# Designing an antibody against Listeria Lmo2424

The site on Listeria Lmo2424 poses a problem of mixed chemistry. Greasy methionine, proline and isoleucine side chains sit among serines, asparagines and exposed backbone. A binder must cover the former while replacing the hydrogen bonds that the latter make with water.

Target sequence: MRTAQKKGEDFVVFFFTPMCGSCQIASRLVDVVIEADGIQTEVAKVNLNYVPDIAQSLEITSVPALVKFKNGQPADLSYQLHDATAIFEFLYSE

Starting antibody Fv: VH: EVQLVQSGPELKKPGASVKVSCKASGYTFTDDDINWVRQAPGQGLEWMGWIIPYDGETTYADDFKGRFVFSLDTSVSTAYLQISSLKAEDTAVYYCERTGVEQNWGQGTLVTVSS VL: DIQVTQSPSSLSASVGDRVTITCITSTDIEIELNWYQQKPGKVPKLLISGASTLQPGVPSRFSGSGSGTDFTLTISSLQPEDVATYYCLQALGGLRTFGQGTKVEIK

Here is the predicted structure of the unmutated complex.
């Protein structure tokens, strides 16, 4: 994650914690969306407990969260991860 | 500001039932799990389990499988703990707790079970 | 079930003393351990998450360390307002287990 930010890459991160039951459901929905579409969008799954500085800098207030990075910078944030259509639209929008 | 406000204290006889409410405000209720934690007088904290407001999925710790039931009314952003067939050892403070990036605790509800 | 053994169950120390509380888990929980403070008559307060992350507003004299199975909460210089019971919580895998608590008192 931090290396990809420094290189100015485009990527998506799914933020979770092990304490979060909703995160387990959302994680499976993300996987379903990625597999069903066949697109090679890379979504990294990151446990916030290992990156507390990033949680603070991104102002993440809840998990699960999806954050889209463009040119190594946060570009979009979604907490609407209970609906596969919403996840698909977030992953594949401009 | 996030708040979890619980129902008031209860005095019950053995064999009765009780339903404790936990009303949430200051966040989107379906975004975060609600945990229930018990503390008997003078004793430590016990995690009872959690409920996921998105779909109502529940998990109970082993000691709380049976007489303890978690439920929701999302229309009023409220979680419930119901305890059936109350026993004297159920006397405790019951907390609801929201687990997110920041954690929030209800003020606790004392349930007293006495003959 | 992951078992959590917290020690000591109580301690008494002087103002300014270094205080150390430990939690040992039956299995490797990586860093998924939290520390809570509960003052008499109050709700628990999260001090430390993820073994070592100090929560906003918590005095810097509190610190957490450890990973795997052995975890420590340290108060570098005990203050009168730190009189409380402290609990660890393991939180790996969706099940959670509190330690039995450590009651901290001033001599």
């Amino acid at each position: 994650m931090r290396t990809a930010q420094k290189k100015g890459e485009d990527f998506v991160v799914f933020f979770f914690t092990p304490m979060c039951g909703s995160c387990q459901i959302a994680s499976r929905l993300v996987d379903v969306v990625i597999e069903a579409d066949g697109i090679q969008t890379e979504v990294a799954k990151v446990n916030l407990n290992y990156v507390p500085d990033i949680a603070q800098s991104l102002e993440i207030t809840s998990v699960p969260a999806l954050v889209k990075f463009k040119n190594g910078q946060p570009a979009d944030l979604s907490y609407q991860l209970h609906d596969a259509t919403a996840i698909f639209e977030f992953l594949y929008s401009e | 500001e996030v708040q979890l406000v619980q129902s008031g204290p209860e005095l019950k006889k053995p064999g009765a039932s009780v339903k404790v409410s936990c009303k949430a405000s200051g966040y989107t209720f379906t975004d975060d799990d609600i945990n229930w934690v018990r503390q008997a007088p003078g004793q430590g904290l016990e995690w009872m389990g959690w409920i996921i407001p998105y779909d109502g999925e529940t998990t109970y710790a082993d000691d709380f499988k049976g007489r303890f039931v978690f439920s929701l009314d999302t229309s009023v952003s409220t979680a419930y703990l119901q305890i059936s067939s109350l026993k004297a050892e159920d006397t405790a403070v019951y907390y609801c707790e929201r687990t997110g990036v920041e954690q929030n605790w209800g003020q606790g509800t004392l349930v007293t079970v006495s003959s | 079930d992951i078992q959590v053994t917290q020690s000591p169950s109580s301690l008494s120390a002087s103002v300014g003393d270094r205080v150390t509380i430990t939690c040992i888990t039956s299995t490797d929980i990586e860093i998924e351990l939290n520390w809570y403070q509960q003052k008499p008559g109050k709700v628990p307060k999260l001090l430390i998450s993820g073994a070592s992350t100090l929560q906003p507003g918590v005095p810097s004299r509190f610190s957490g360390s450890g990973s795997g199975t052995d975890f420590t909460l340290t108060i570098s210089s005990l203050q009168p307002e730190d009189v409380a019971t402290y609990y660890c919580l393991q939180a790996l895998g969706g099940l959670r287990t509190f330690g039995q608590g450590t009651k901290v008192e001033i001599k």

Nothing here was measured: structures and outcomes alike are computed. HC and LC mark the antibody's heavy and light chains, each numbered sequentially, and every step mutates the best design so far.

Step 1. With HC D33N and HC D55M present, the hold on the target is predicted to loosen. HC D33 in CDR-H1 hydrogen-bonds to target S22 and the backbone of G21 and S22, while HC D55 only grazes target I25. The variant has no reliable pose. A neutral amide may suit those backbone groups less well than a carboxylate, but neither mutation is tested alone. Both are dropped.

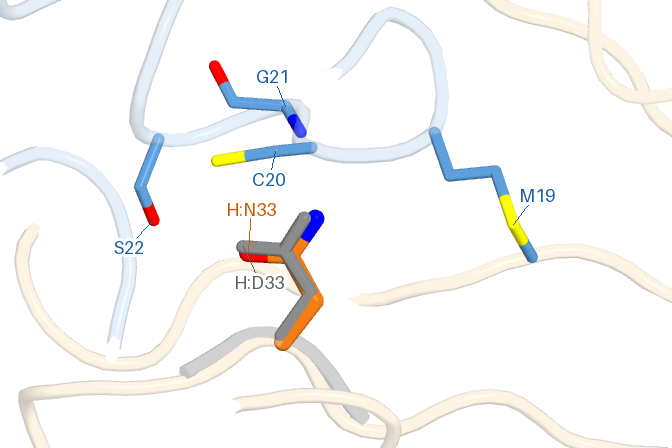
HC D33N is overlaid on the earlier pose near target G21 and S22, with the old side chain gray, the new one orange and the target blue. Only one of the repeated predictions is pictured each time, with dashes for its possible hydrogen bonds; the discussion ignores those that don't recur across predictions.

Step 2. For LC N34D with LC G50K, predicted binding deteriorates sharply. The original residues brush target M19 and N49, respectively, and the variant cannot be placed with confidence. New charges beside these uncharged side chains may be costly to bury. The pair is discarded.

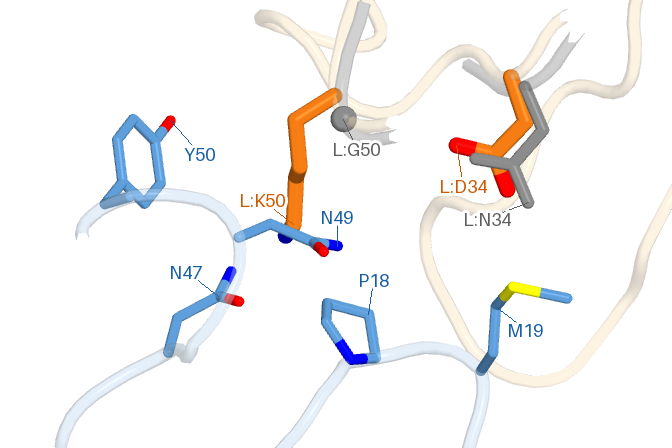
LC N34D and LC G50K are overlaid on the earlier pose near target M19, N49 and Y50.

Step 3. The computed effect of HC Y54F is about neutral. This CDR-H2 tyrosine rests against target H82 and hydrogen-bonds to its backbone. Phenylalanine keeps the packing without the bond, suggesting that the hydroxyl adds little. Tyrosine stays.

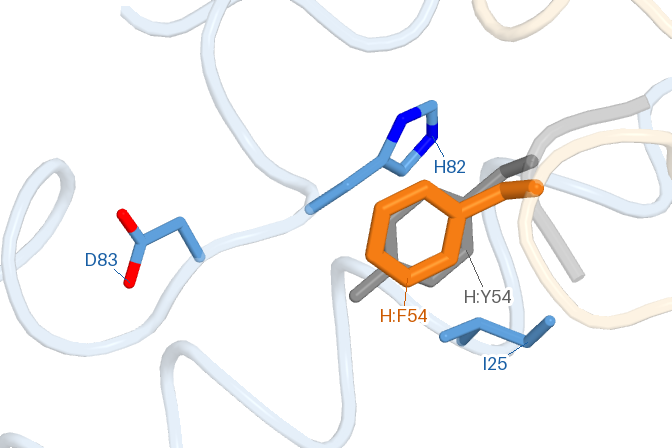
HC Y54F is shown with target I25, H82 and D83.

Step 4. According to the prediction, HC Q103M with LC R96N binds far worse. HC Q103 only skims target M19, whereas LC R96 in CDR-L3 lies against it and hydrogen-bonds to its backbone. Asparagine probably lacks the reach to do the same. No dependable pose emerges, and neither mutation is kept.

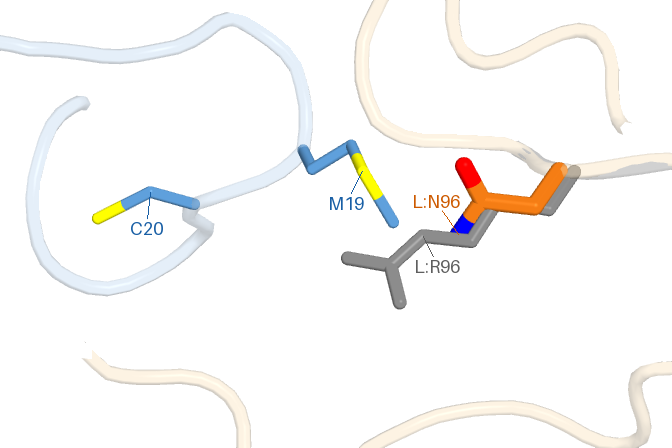
LC R96N is overlaid on the earlier pose beside target M19 and C20.

Step 5. Next come HC Y54V and LC R96Y, and modelled binding worsens greatly. Valine removes the ring on target H82, and tyrosine puts a rigid ring where flexible arginine reaches the target M19 backbone. Either could explain the lack of a trustworthy pose, and both are set aside.

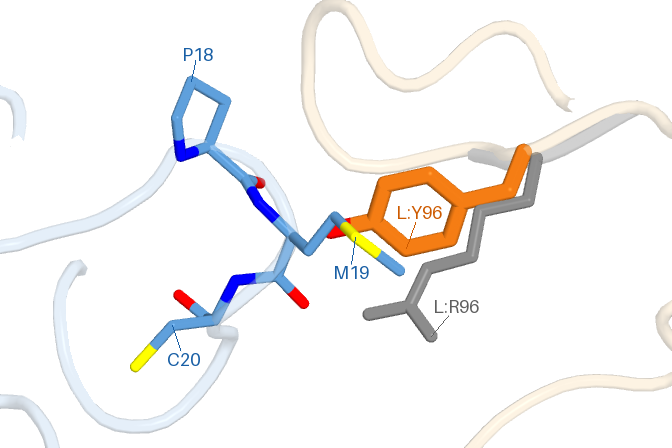
LC R96Y is overlaid on the earlier pose near target P18, M19 and C20.

Step 6. With LC G50R alone, the grip is expected to loosen severely. This CDR-L2 glycine just meets target N49, and arginine leaves the pose uncertain. Together with step 2, this suggests that a long, positive side chain does not fit here. Glycine remains.

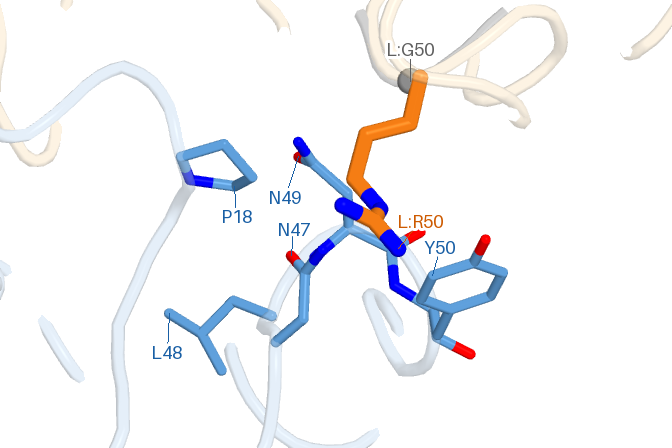
LC G50R is overlaid on the earlier pose near target N47, N49 and Y50.

Step 7. For HC G100D, predicted binding improves. The CDR-H3 glycine has no lasting contact, but aspartate packs against target S62 and hydrogen-bonds to both S62 and the V63 backbone. HC D32 loses its own bond to target S62, yet the trade appears worthwhile, plausibly because a short carboxylate can satisfy neighboring donors at once. This becomes the best design so far.

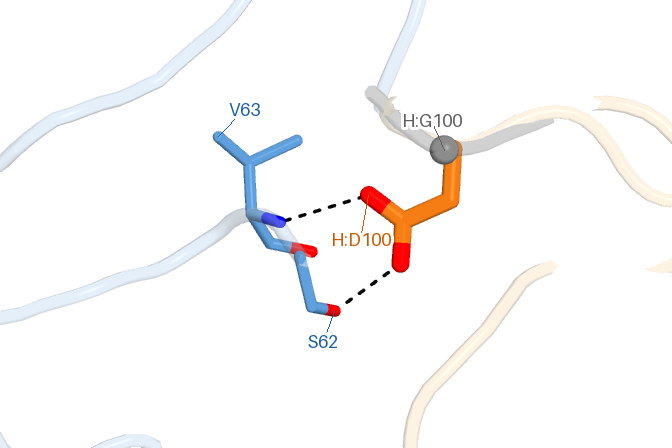
HC G100D is shown with target S62 and V63.

Step 8. The modelled effect of HC I52R with LC A91V is weaker binding. HC I52 in CDR-H2 covers target G21 and I25. Arginine keeps only I25, and HC D33 loses a hydrogen bond to target S22. LC V91 touches target M19 as alanine does. The lost contacts hint that arginine suits this nonpolar patch poorly, though valine may share the blame. Both are dropped.

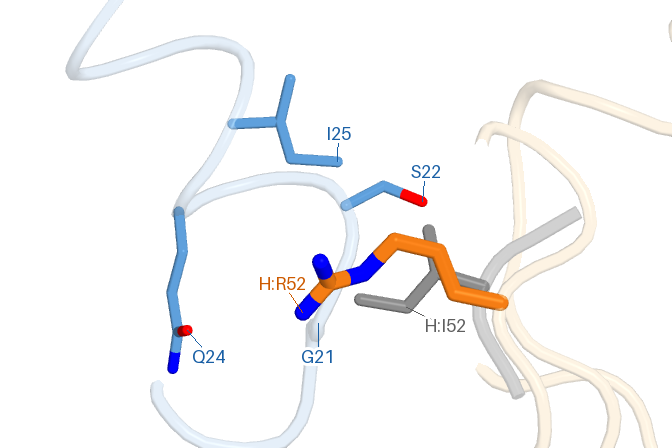
HC I52R is shown with target G21, S22, Q24 and I25.

Step 9. According to the prediction, HC D32H with LC L92I binds better. HC D32 now only grazes the target, and histidine restores a hydrogen bond to S62. It may also ease repulsion with HC D100. LC I92 makes less contact with target P18 than leucine did. Histidine is the likelier contributor, but the two are not separated, and both carry forward.

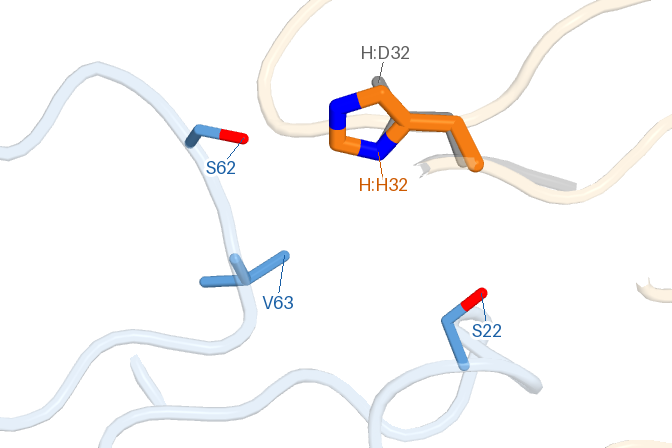
HC D32H is shown with target S22, S62 and V63.

Step 10. Next are HC E57V, LC T53P and LC R96N, and computed binding worsens greatly. HC V57 forfeits a salt bridge to target R28, and LC N96 touches target M19 without bonding to its backbone. The pose shifts: LC T53 in CDR-L2 brushed target P52, whereas proline sits against N49 and Y50. HC I52 leaves target G21, and hydrogen bonds to target S22 and H82 disappear. The new packing apparently cannot compensate, and none of the mutations is kept.

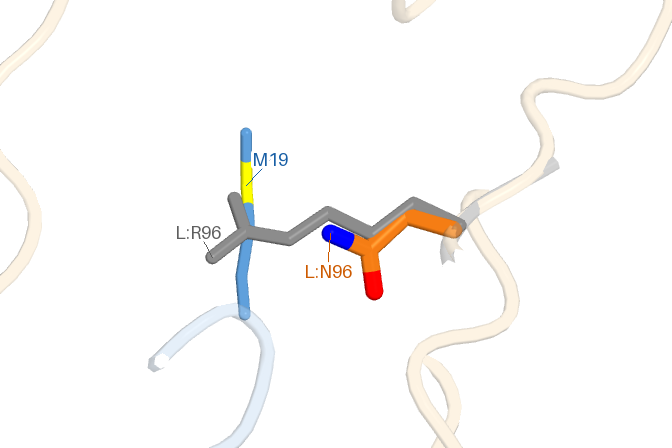
LC R96N is shown beside target M19, with the old binder overlaid on the new pose.

Step 11. With HC D100W, LC E32Y and LC N34E, the hold is predicted to loosen drastically, and no credible pose remains. Tryptophan removes the carboxylate serving target S62 and V63. Tyrosine replaces a CDR-L1 glutamate that packs against target P18 and hydrogen-bonds to N47 and N49, while LC E34 brings charge near target M19. Any of these could be responsible, and all are discarded.

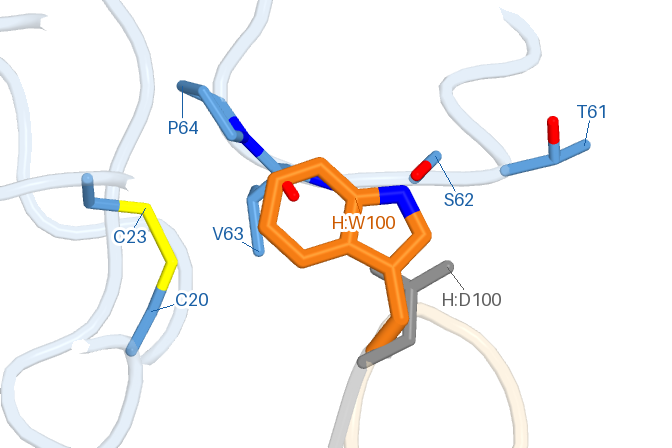
HC D100W is overlaid on the earlier pose near target T61, S62 and V63.

Step 12. For LC L89P with LC G94F, predicted binding deteriorates. In CDR-L3, proline gives up a light touch on target M19, while phenylalanine reaches target Q24 where glycine skimmed P18. The heavy chain gains contacts with target M19 and V63, but LC R96 loses its bond to the M19 backbone. Adding proline and removing glycine may distort the loop. Both are dropped.

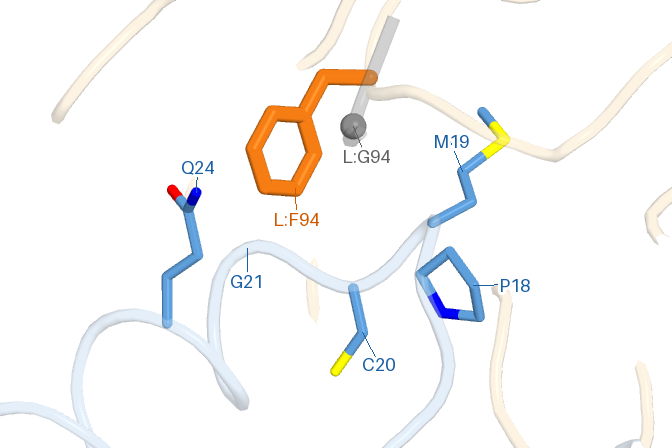
LC G94F is shown with target P18, M19 and Q24.

Step 13. The computed effect of LC R96N alone is much weaker binding, without a settled pose. This isolates a mutation from steps 4 and 10, and suggests that arginine's packing and backbone bond at target M19 anchor the current arrangement. Arginine stays.

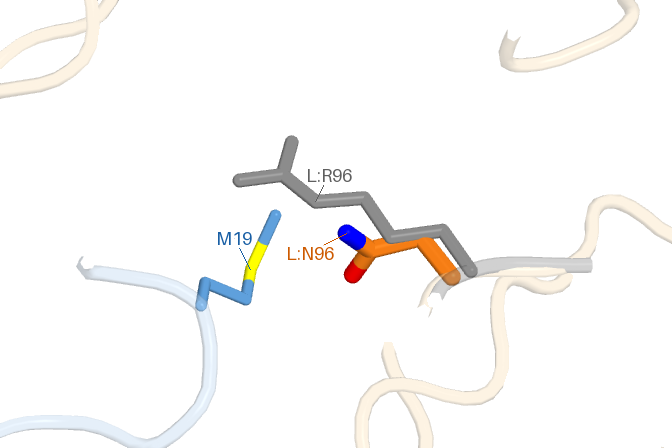
LC R96N is overlaid on the earlier pose beside target M19.

Step 14. According to the prediction, LC T53P with LC R96N binds far worse. Unlike asparagine alone, the pair does yield a pose, a shifted one. LC P53 lies against target N49 and Y50, and HC N35 meets target M19, which LC N96 hardly reaches. However, HC D31 and H32 lose hydrogen bonds to target S22 and S62, and HC Y54 loses its bond to target H82. Proline seems to support another arrangement without repaying these losses. The pair is set aside.

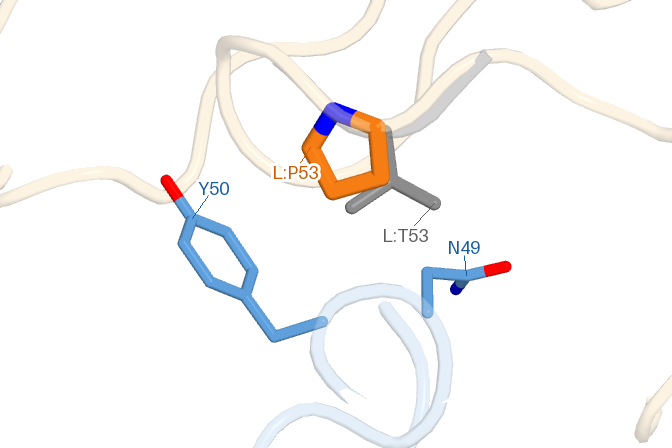
LC T53P is shown with target N49 and Y50, with the old binder overlaid on the new pose.

Step 15. Now HC I52F joins LC T53P and LC R96N, and modelled binding improves. The pose again shifts, with LC P53 on target N49 and Y50 and LC N96 only brushing M19. Where isoleucine covered target G21 and I25, phenylalanine covers S22 and I25, and HC W50 and E57 also close on I25. Hydrogen bonds to target S22 and H82 are lost, but HC H32 keeps its bond to target S62. Only HC I52F separates this variant from step 14, so it earns the credit in this background, probably by filling space against the target helix. All three carry forward.

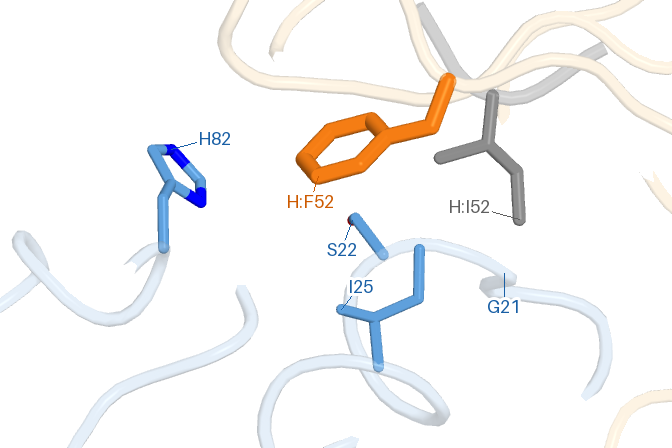
HC I52F is shown with target G21, S22, I25 and H82.

The best design overall comes from step 15 and carries HC D32H, I52F and G100D with LC T53P, L92I and R96N. It is predicted to bind far better than the start, with a confidently modelled interface.

Final design: VH: EVQLVQSGPELKKPGASVKVSCKASGYTFTDHDINWVRQAPGQGLEWMGWIFPYDGETTYADDFKGRFVFSLDTSVSTAYLQISSLKAEDTAVYYCERTDVEQNWGQGTLVTVSS VL: DIQVTQSPSSLSASVGDRVTITCITSTDIEIELNWYQQKPGKVPKLLISGASPLQPGVPSRFSGSGSGTDFTLTISSLQPEDVATYYCLQAIGGLNTFGQGTKVEIK

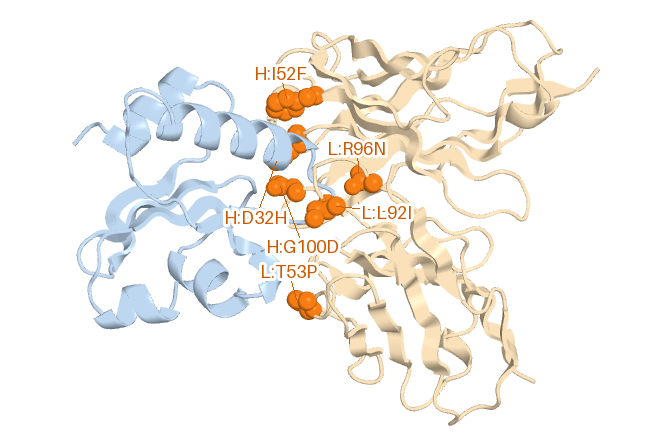
The final complex is shown with the target pale blue, the binder pale orange and the mutated side chains as orange spheres.

So what does this target want? The predictions favor short polar partners for target S62 and V63, supplied by HC D100 and H32, and a carboxylate at HC 33 facing the target G21 and S22 backbone. They favor aromatic cover along that helix from HC W50 and F52, a ring at HC 54 against target H82, and an acid at HC 57 for target R28. Target M19 ends up surrounded by HC N35, E97 and T99 and LC L89 and A91. Target N49 and Y50 take packing from LC P53 and hydrogen bonds from its CDR-L2 neighbors.

The predictions argue against long, positive side chains at LC 50 and, less cleanly, against arginine at HC 52, acids at LC 34 and bulk at HC 100. They also favor keeping LC R96 unless the pose is supported elsewhere: its replacement comes out ahead only when LC P53 and HC F52 are both present.